Client: The target is phosphoserine phosphatase from Bacillales: MDKKQGQLVVVTDFDGTLMHEDVGAMLMQELGVEEKPETKEMLAKFLNKEIGSREWIHESYGQLGGRQEEVNAIADRVSLREGAEKFLDFCKSGGIPVTILSDGMEYYIHRILKRFGVEVDRIIANPIQYDKQGNYMLQVQNKNGACSWCGCCKAGVVRSLKAQGYRVIYIGDGSSDIYGSGFADWVFARSSLARYLEQEQIPFYPFATFHDVMDVLEPQLEQFHNGQAGRRSEIPHAFCKFAAE

The starting nanobody is: QVQLVETGGGLVQPGGSLRLSCTASGFSISDFSLRWVRQAPGKGLEWLSGIYAGGSYITYADSVKGRFTISRDNAKNTLYLQMNSLQPDDTAVYFCAAIKVLPQPVVSINAFLVYWGQGTQVTVSS

Predicted complex (target, then binder):
């Protein structure tokens, strides 16, 4: 406890993970973003792996200029996943830093966290701004000089944390978390991420609520700190072709 | 063979107190995280409180914080819930649960061993 050996860090997705709802999906669907023919075509390319999330984010969030009040209305209806606030308190009490790692819009993440009165140590998401015409400017969170595929390079962030000496606990739910979780020491997964990991016979902890996450972590916290907790992934299970070293 | 049995439920007036017990047989609670959950008539399950296997972390739902106290006695293999300042909205069937994380890599979504009690009725009525 007083030794800094394999200091833990939590990296969590936001939409569908820390939040009960997928806020990005709600925005795209309820605001009619996906109804335009060009947007449908880009979505099909994104789903077919012909483009990365950076291009999709530009196409989708680029339509939200001048619509801030509609974004606010959707963000104000969403809920934390059961146990999320207790989990964040648990991490804070245990000196475990938490990073939100999201392809979502930084604006709604901050708004939602403020509404619930919760804090995390770091947020890595897309800081989207709009010009006077309502066109948006995506500021690059992806610091991988060899790759422009994703809006936020989840694999790169996790690899950087491991290079700093952290043991990484990754919490996620979606297909974008496959690459981020691929370099983590332990993975907590639900939804399509869990199905992928189960199909590939990769060790993970399933969860439905953050009480499930605490059931694993609290009684074994020393074992997580020293790297001996079960279901550890010693070898990356999903390589991003574009991740620079 | 494995069993959790809740006792201590019953009828109580508003403002009153009850102490629920949950006694395990066929296994030791010392390796388990323990929970109290309730189900009011016509409603879903509501998580109330938990004490984790490590013993250093106790949580309460906001609806019961300050009124309910969870504790366990590993030597007696028993979990307790002290309920004070009871109100009609506390009327429910109260269940205890014991949860253990399975030690082997499990490729299925069922990584937890979960035992449930059968429940005890608490009725708060004047």
């Amino acid at each position: 406890m007083d030794k800094k050996q394999g200091q833990l860090v939590v990296v969590t997705d936001f939409d569908g993970t820390l939040m009960h709802e997928d806020v990005g999906a709600m925005l795209m669907q309820e605001l009619g973003v996906e109804e335009k023919p060009e947007t449908k075509e880009m979505l099909a390319k994104f789903l077919n792996k012909e483009i990365g999330s950076r291009e999709w984010i530009h196409e989708s969030y680029g339509q939200l200029g001048g619509r801030q009040e509609e974004v606010n209305a959707i963000a104000d209806r969403v809920s934390l996943r059961e146990g999320a606030e207790k989990f964040l308190d648990f991490c804070k009490s245990g000196g475990i830093p938490v990073t939100i790692l999201s392809d979502g819009m930084e604006y709604y993440i901050h708004r939602i966290l403020k509404r619930f009165g919760v804090e995390v140590d770091r947020i890595i998401a897309n800081p989207i701004q709009y010009d006077k015409q309502g066109n948006y400017m995506l500021q690059v969170q992806n610091k991988n000089g060899a790759c422009s595929w994703c809006g936020c390079c989840k694999a790169g962030v996790v690899r950087s944390l491991k290079a700093q000496g952290y043991r990484v606990i990754y919490i996620g739910d979606g297909s974008s978390d496959i690459y981020g979780s691929g370099f983590a020491d332990w993975v907590f997964a639900r939804s399509s991420l869990a199905r992928y990991l189960e199909q590939e016979q990769i060790p993970f902890y399933p969860f439905a609520t953050f009480h499930d996450v605490m059931d694993v972590l609290e009684p074994q916290l020393e074992q997580f700190h020293n790297g001996q907790a079960g279901r550890r992934s010693e070898i990356p299970h999903a390589f991003c072709k574009f991740a620079a070293e | 063979q494995v069993q959790l049995v809740e006792t201590g439920g019953g009828l109580v007036q508003p403002g009153g107190s009850l102490r629920l017990s949950c006694t395990a047989s066929g296994f030791s609670i010392s390796d388990f995280s323990l929970r109290w959950v309730r189900q009011a008539p016509g409603k879903g399950l509501e998580w109330l409180s938990g004490i984790y296997a490590g013993g250093s972390y106790i949580t309460y739902a906001d609806s019961v914080k300050g009124r309910f106290t969870i504790s366990r006695d590993n030597a007696k293999n028993t979990l307790y819930l002290q309920m004070n300042s009871l109100q009609p909205d506390d009327t429910a069937v109260y269940f205890c649960a014991a949860i253990k994380v399975l030690p082997q890599p499990v490729v299925s979504i069922n990584a937890f061993l979960v035992y449930w009690g059968q429940g005890t009725q608490v009725t708060v009525s004047s």

Consultant: All the structures and binding outcomes here are computed predictions, not measurements.

Client: Numbering straight along each chain, if we make Tyr57→His in the binder, do we lose affinity?

Consultant: Yes, predicted affinity falls. Tyr57, in CDR2, lies against the target's helical residues Phe90, Met214 and Glu218 and hydrogen-bonds to the backbone of target Lys86. With histidine, the binder cannot be placed reliably. The smaller, more polar ring probably covers this hydrophobic patch less well. The starting design remains our baseline, the best so far, on which each new swap is made.

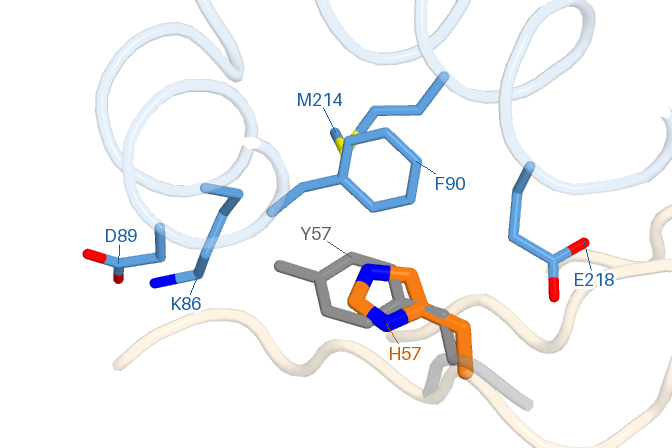
Tyr57→His, with the old side chain in gray, the new one in orange, and target Lys86, Asp89, Phe90, Met214 and Glu218 in blue. These views use one predicted model apiece and draw its polar contacts as dashes; only those that persist from model to model count as bonds in the text.

Client: Does Gln104→Asp + Ser108→Lys bring about stronger binding than the baseline's?

Consultant: No, predicted binding weakens, so neither swap is kept. Both CDR3 residues make only glancing contact, Gln104 with target Arg231 and Ser108 with target Glu198 and Pro206. The new charges look complementary to those neighbours, but this design has no dependable modelled arrangement to show any pairing. The contacts don't explain the loss, and we can't assign it to either swap.

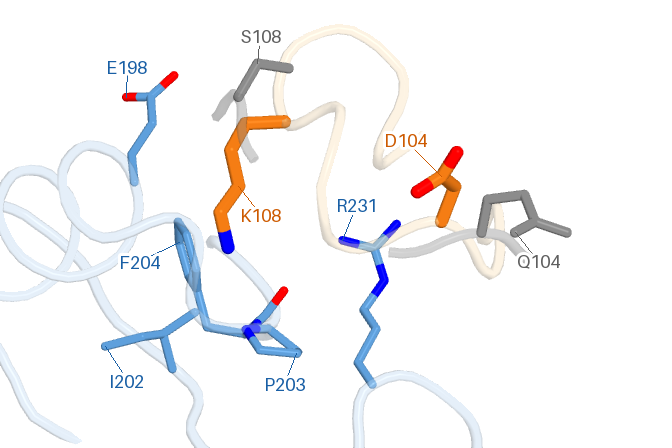
Gln104→Asp + Ser108→Lys, with target Glu198, Ile202, Pro203, Phe204 and Arg231.

Client: Does Ile109→Thr weaken or strengthen the association with the target?

Consultant: It weakens it in the prediction, so isoleucine stays. Ile109, in CDR3, only grazes target Glu198 and Pro206, and where the threonine design sits is uncertain. Such light contact explains little, though the larger hydrophobic side chain may help support the binder's loop.

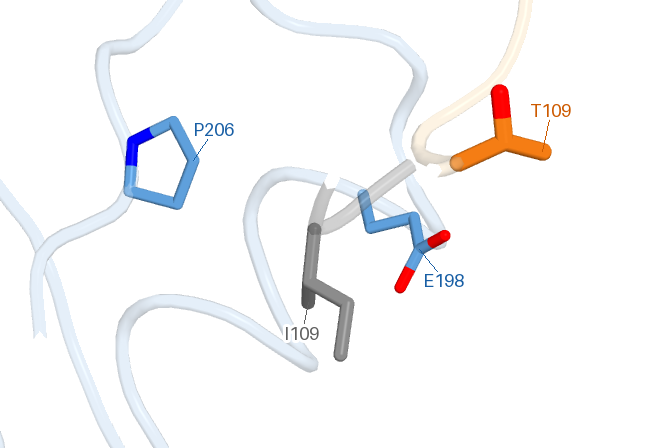
Ile109→Thr, with target Glu198 and Pro206.

Client: Is the Tyr57→Trp version a better binder than the baseline?

Consultant: No, it's predicted to be a poorer one, and we keep tyrosine. Tyr57 fits against target Phe90, Met214 and Glu218, whereas tryptophan yields no trustworthy placement. Its double ring may be too bulky for that spot. Since histidine also does worse, an aromatic ring alone doesn't seem to be enough.

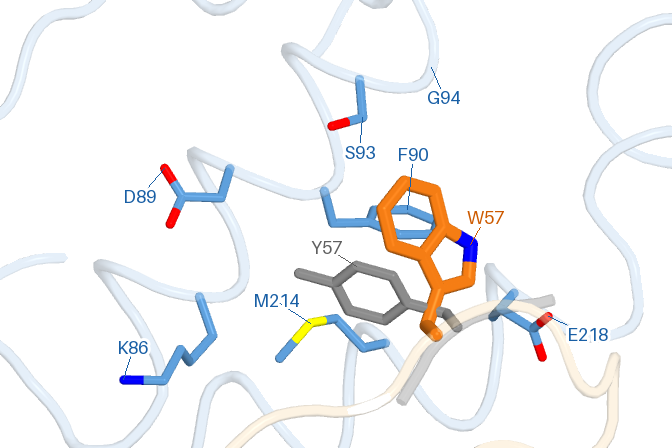
Tyr57→Trp, with target residues including Lys86, Phe90, Met214 and Glu218.

Client: Is this binder improved by Val101→Pro?

Consultant: It appears so, and the predicted gain is large. Val101, in CDR3, rests against target Tyr205 and Val216, while proline meets target Pro219 instead. Its neighbours adjust too. Binder Leu102 now lies against target Tyr205 and makes a backbone hydrogen bond to target Gln220, and binder Pro105 gains contact with target Pro203. In exchange, binder Ala111 leaves target Pro206, and binder Phe112 leaves target Val216.

Proline restricts the backbone, so it plausibly sets CDR3 in a shape that matches these target loops. This design becomes the baseline.

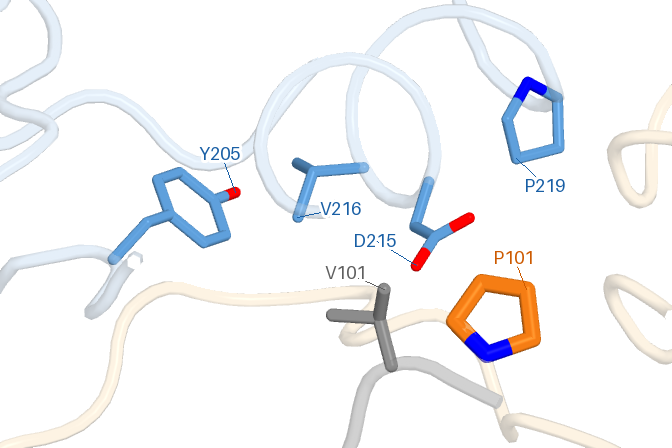
Val101→Pro, with target Tyr205, Asp215, Val216 and Pro219.

Client: If we make Pro105→Ile, do we lose affinity?

Consultant: Yes, computed affinity falls sharply, so proline stays. Pro105, in CDR3, nestles among the target's loop residues Pro203, Phe204, Tyr205 and Gly230. The isoleucine design has no reliable bound structure. Isoleucine is hydrophobic too, so what goes missing is probably proline's compact ring or the bend it gives the backbone.

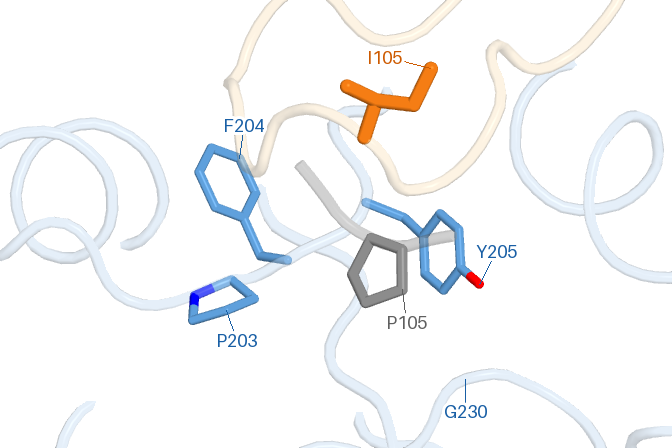
Pro105→Ile, with target Pro203, Phe204, Tyr205 and Gly230.

Client: Does Gly54→Lys give stronger binding than the baseline's?

Consultant: No, modelled binding weakens, and the swap is dropped. Gly54, Gly55 and Ser56 in the binder's CDR2 all hydrogen-bond through their backbones to target Glu218. Lysine keeps its own bond and adds contact with target Glu218 and Pro219, while binder Phe112 regains target Val216. However, the backbone bonds from Gly55 and Ser56 disappear. Glycine allows backbone angles that other residues resist, which may matter more here than putting a positive charge near glutamate.

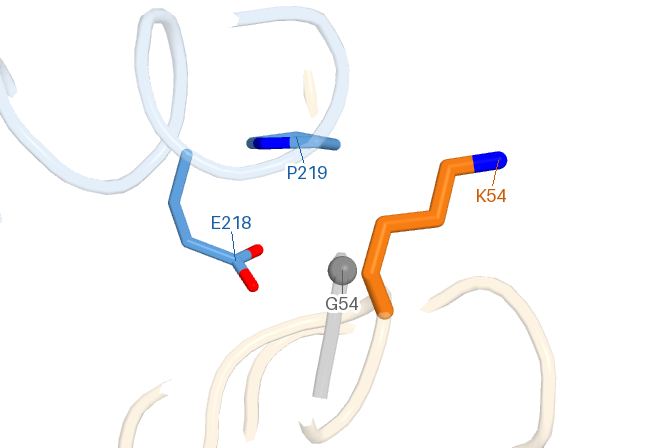
Gly54→Lys, with target Glu218 and Pro219.

Client: Does Pro101→Trp weaken or strengthen the association?

Consultant: It's predicted to weaken it greatly, so Pro101 stays. Proline sits against target Pro219, but with tryptophan the binder finds no convincing position. The swap removes a backbone constraint and adds a very large side chain, and either could disturb the fit of CDR3.

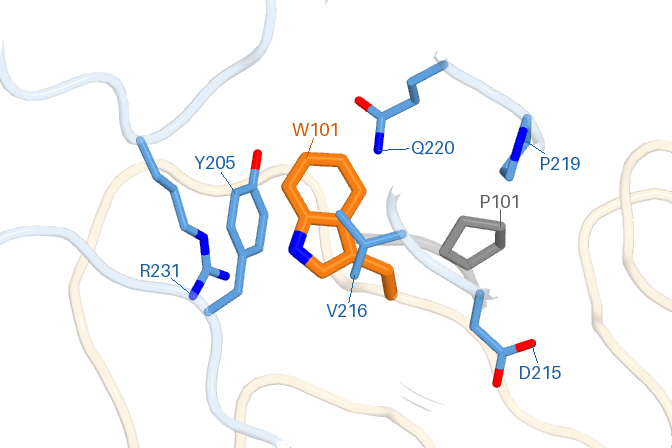
Pro101→Trp, with target residues including Tyr205, Val216, Pro219 and Gln220.

Client: Is the Pro103→Ser version a better binder than the baseline?

Consultant: Yes, it's predicted to be the better binder, and it becomes the baseline. Pro103, in CDR3, only brushes target Tyr205 and Gln220. Serine does the same and also skims target Gly230, which hardly accounts for the gain. Perhaps the loop settles more easily with a less constrained, more polar residue here.

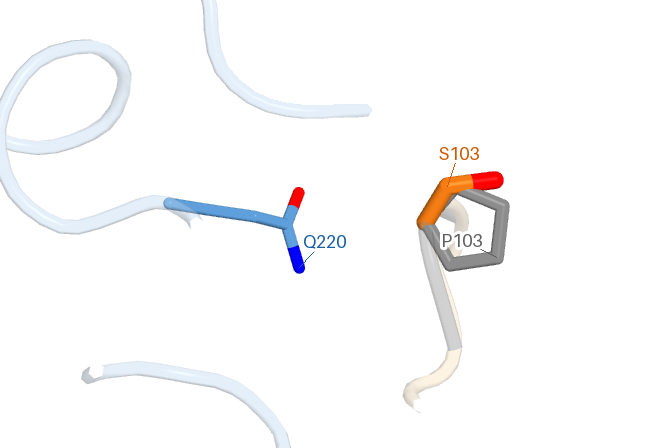
Pro103→Ser, with target Gln220.

Client: Is the binder improved by Val107→Ile?

Consultant: It appears not; predicted binding is about the same, so we keep valine. Either side chain at this CDR3 position leans on target Gln201 and Pro203. Elsewhere, the binder's framework Trp47 gains contact with target Lys86, while binder Ser108 loses a hydrogen bond to target Glu198. The site seems to accept the extra carbon without rewarding it.

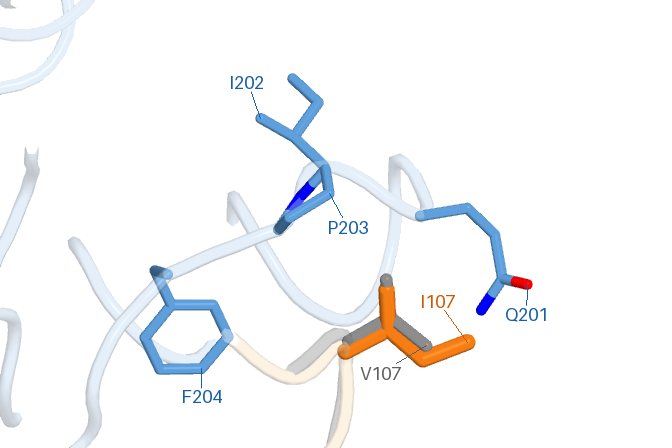
Val107→Ile, with target Gln201, Ile202, Pro203 and Phe204.

Client: If we make Gln104→Lys, do we lose affinity?

Consultant: No, predicted affinity is kept, though with no gain the baseline stands. In that baseline, Gln104 hydrogen-bonds to the backbone of target Arg231. Lysine gives up the bond and makes only faint contact with target Tyr205. This suggests the bond is worth little, as is common when water can take a partner's place.

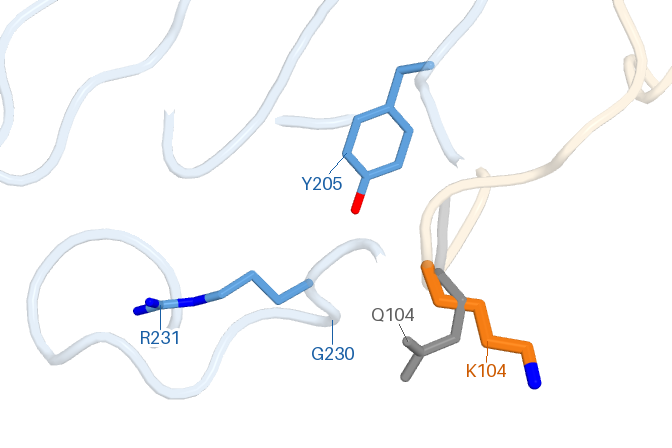
Gln104→Lys, with target Tyr205, Gly230 and Arg231.

Client: Does Gly54→Arg bring about stronger binding than the baseline's?

Consultant: No, binding is expected to weaken, so glycine stays. Like lysine, arginine keeps the backbone bond to target Glu218 and adds contact with target Glu218 and Pro219, yet binder Gly55 again loses its backbone bond to that glutamate. The shared loss suggests that these long side chains distort the CDR2 turn.

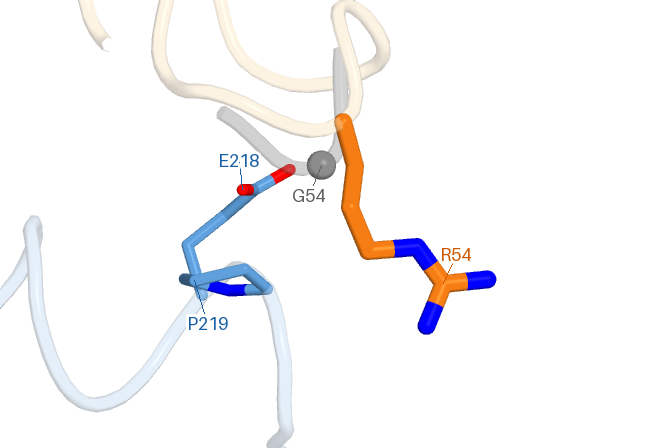
Gly54→Arg, with target Glu218 and Pro219.

Client: Does Tyr57→Phe weaken or strengthen the association?

Consultant: It does neither in the prediction, and the baseline keeps tyrosine. Phenylalanine lacks the hydroxyl and so loses the hydrogen bond to the backbone of target Lys86, but it still covers target Phe90, Met214 and Glu218. Taken with the histidine and tryptophan designs, this implies that the fit of a six-membered ring matters, while the hydroxyl is dispensable.

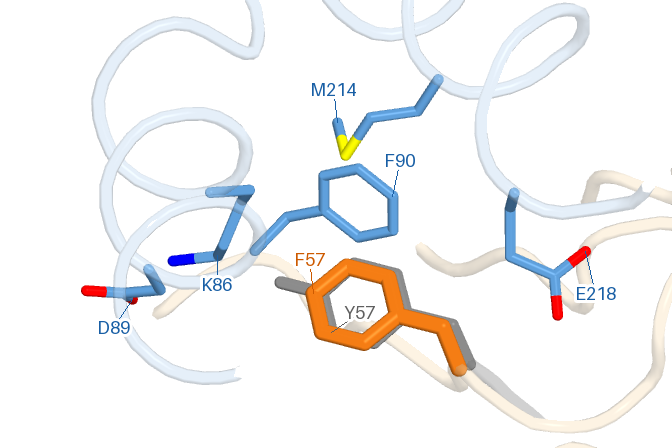
Tyr57→Phe, with target Lys86, Asp89, Phe90, Met214 and Glu218.

Client: Is the Pro105→Tyr version a better binder than the baseline?

Consultant: No, it's predicted to be far poorer, and we keep proline. In this baseline, Pro105 contacts target Pro203, Phe204, Tyr205, Gly230 and Arg231. The tyrosine design is too uncertain in position to read contacts from. An aromatic side chain fares badly just as a branched one does, which again points to proline's shape or rigidity.

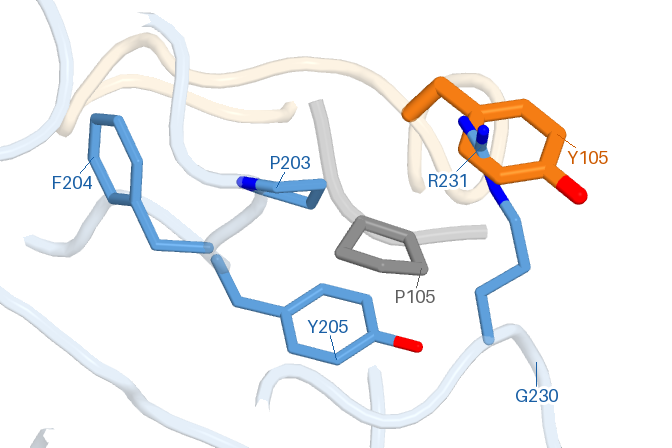
Pro105→Tyr, with target Pro203, Phe204, Tyr205, Gly230 and Arg231.

Client: Is the binder improved by Ser103→Thr + Phe112→Arg?

Consultant: It appears so; predicted binding strengthens, and both CDR3 swaps are carried forward. Thr103 stays at the fringe, lightly touching target Tyr205 and Gln220 and losing serine's faint contact with target Gly230. Phe112 rests on target Pro206. Arginine preserves that contact, lies against target Asp212, and forms salt bridges with both Asp212 and Asp215 on the target helix.

Arginine's long stem can supply nonpolar contact while its charged tip reaches the acids. That is a plausible source of the gain, but the swaps come together, so neither can be credited alone.

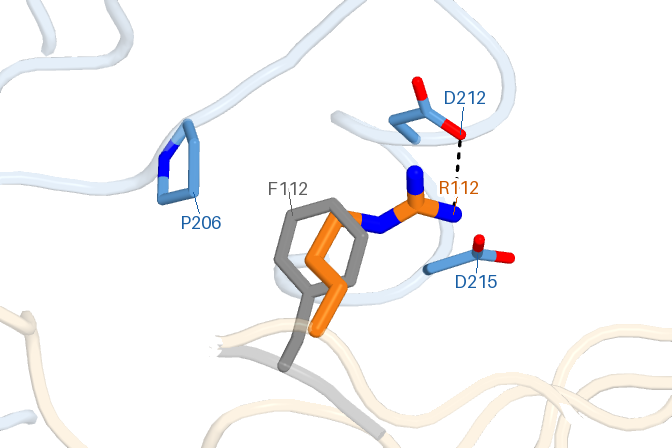
Phe112→Arg, with target Pro206, Asp212 and Asp215.

Client: Which design ranks best overall?

Consultant: The one that differs from the start by Val101→Pro + Pro103→Thr + Phe112→Arg. It is predicted to bind far better than the starting design, and its interface is modelled with confidence. Its sequence is: QVQLVETGGGLVQPGGSLRLSCTASGFSISDFSLRWVRQAPGKGLEWLSGIYAGGSYITYADSVKGRFTISRDNAKNTLYLQMNSLQPDDTAVYFCAAIKPLTQPVVSINARLVYWGQGTQVTVSS

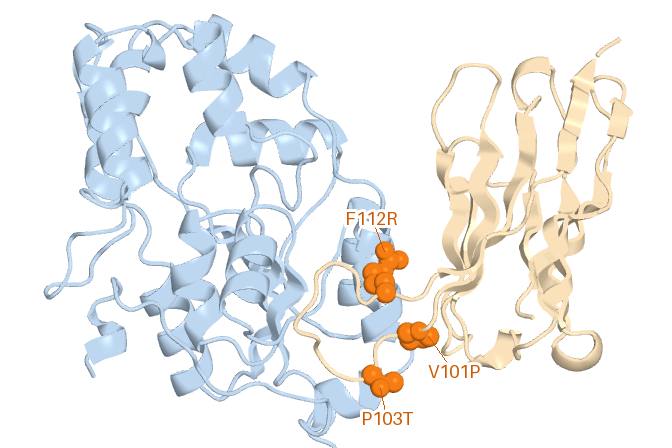
The whole final complex, with the target in pale blue, the binder in pale orange and the side chains that differ from the start as orange spheres.

Client: What does this target want from a binder?

Consultant: Along the target's loops, the predictions favor a CDR3 shaped by prolines at binder positions 101 and 105, the first against target Pro219 and the second against target Pro203 to Tyr205. Hydrophobic binder residues Leu102, Val106, Val107 and Ile109 fill out that face. Proline isn't favored everywhere, since serine does better at binder position 103 and the best design has threonine there.

On the target's helices, they favor tyrosine or phenylalanine at binder position 57, over target Phe90 and Met214, and glycine at binder position 54, where the CDR2 backbone holds target Glu218. Positive charge appears to suit target Asp212 and Asp215, which pair with binder Arg35 and Arg112 in the best design, although no swap isolates either arginine.

The binder tolerates lysine at 104 and isoleucine at 107 without predicted benefit. The predictions argue against histidine or tryptophan at 57, lysine or arginine at 54, threonine at 109, and aspartate at 104 combined with lysine at 108. Above all, they disfavor replacing the binder's Pro101 or Pro105 with a bulky side chain.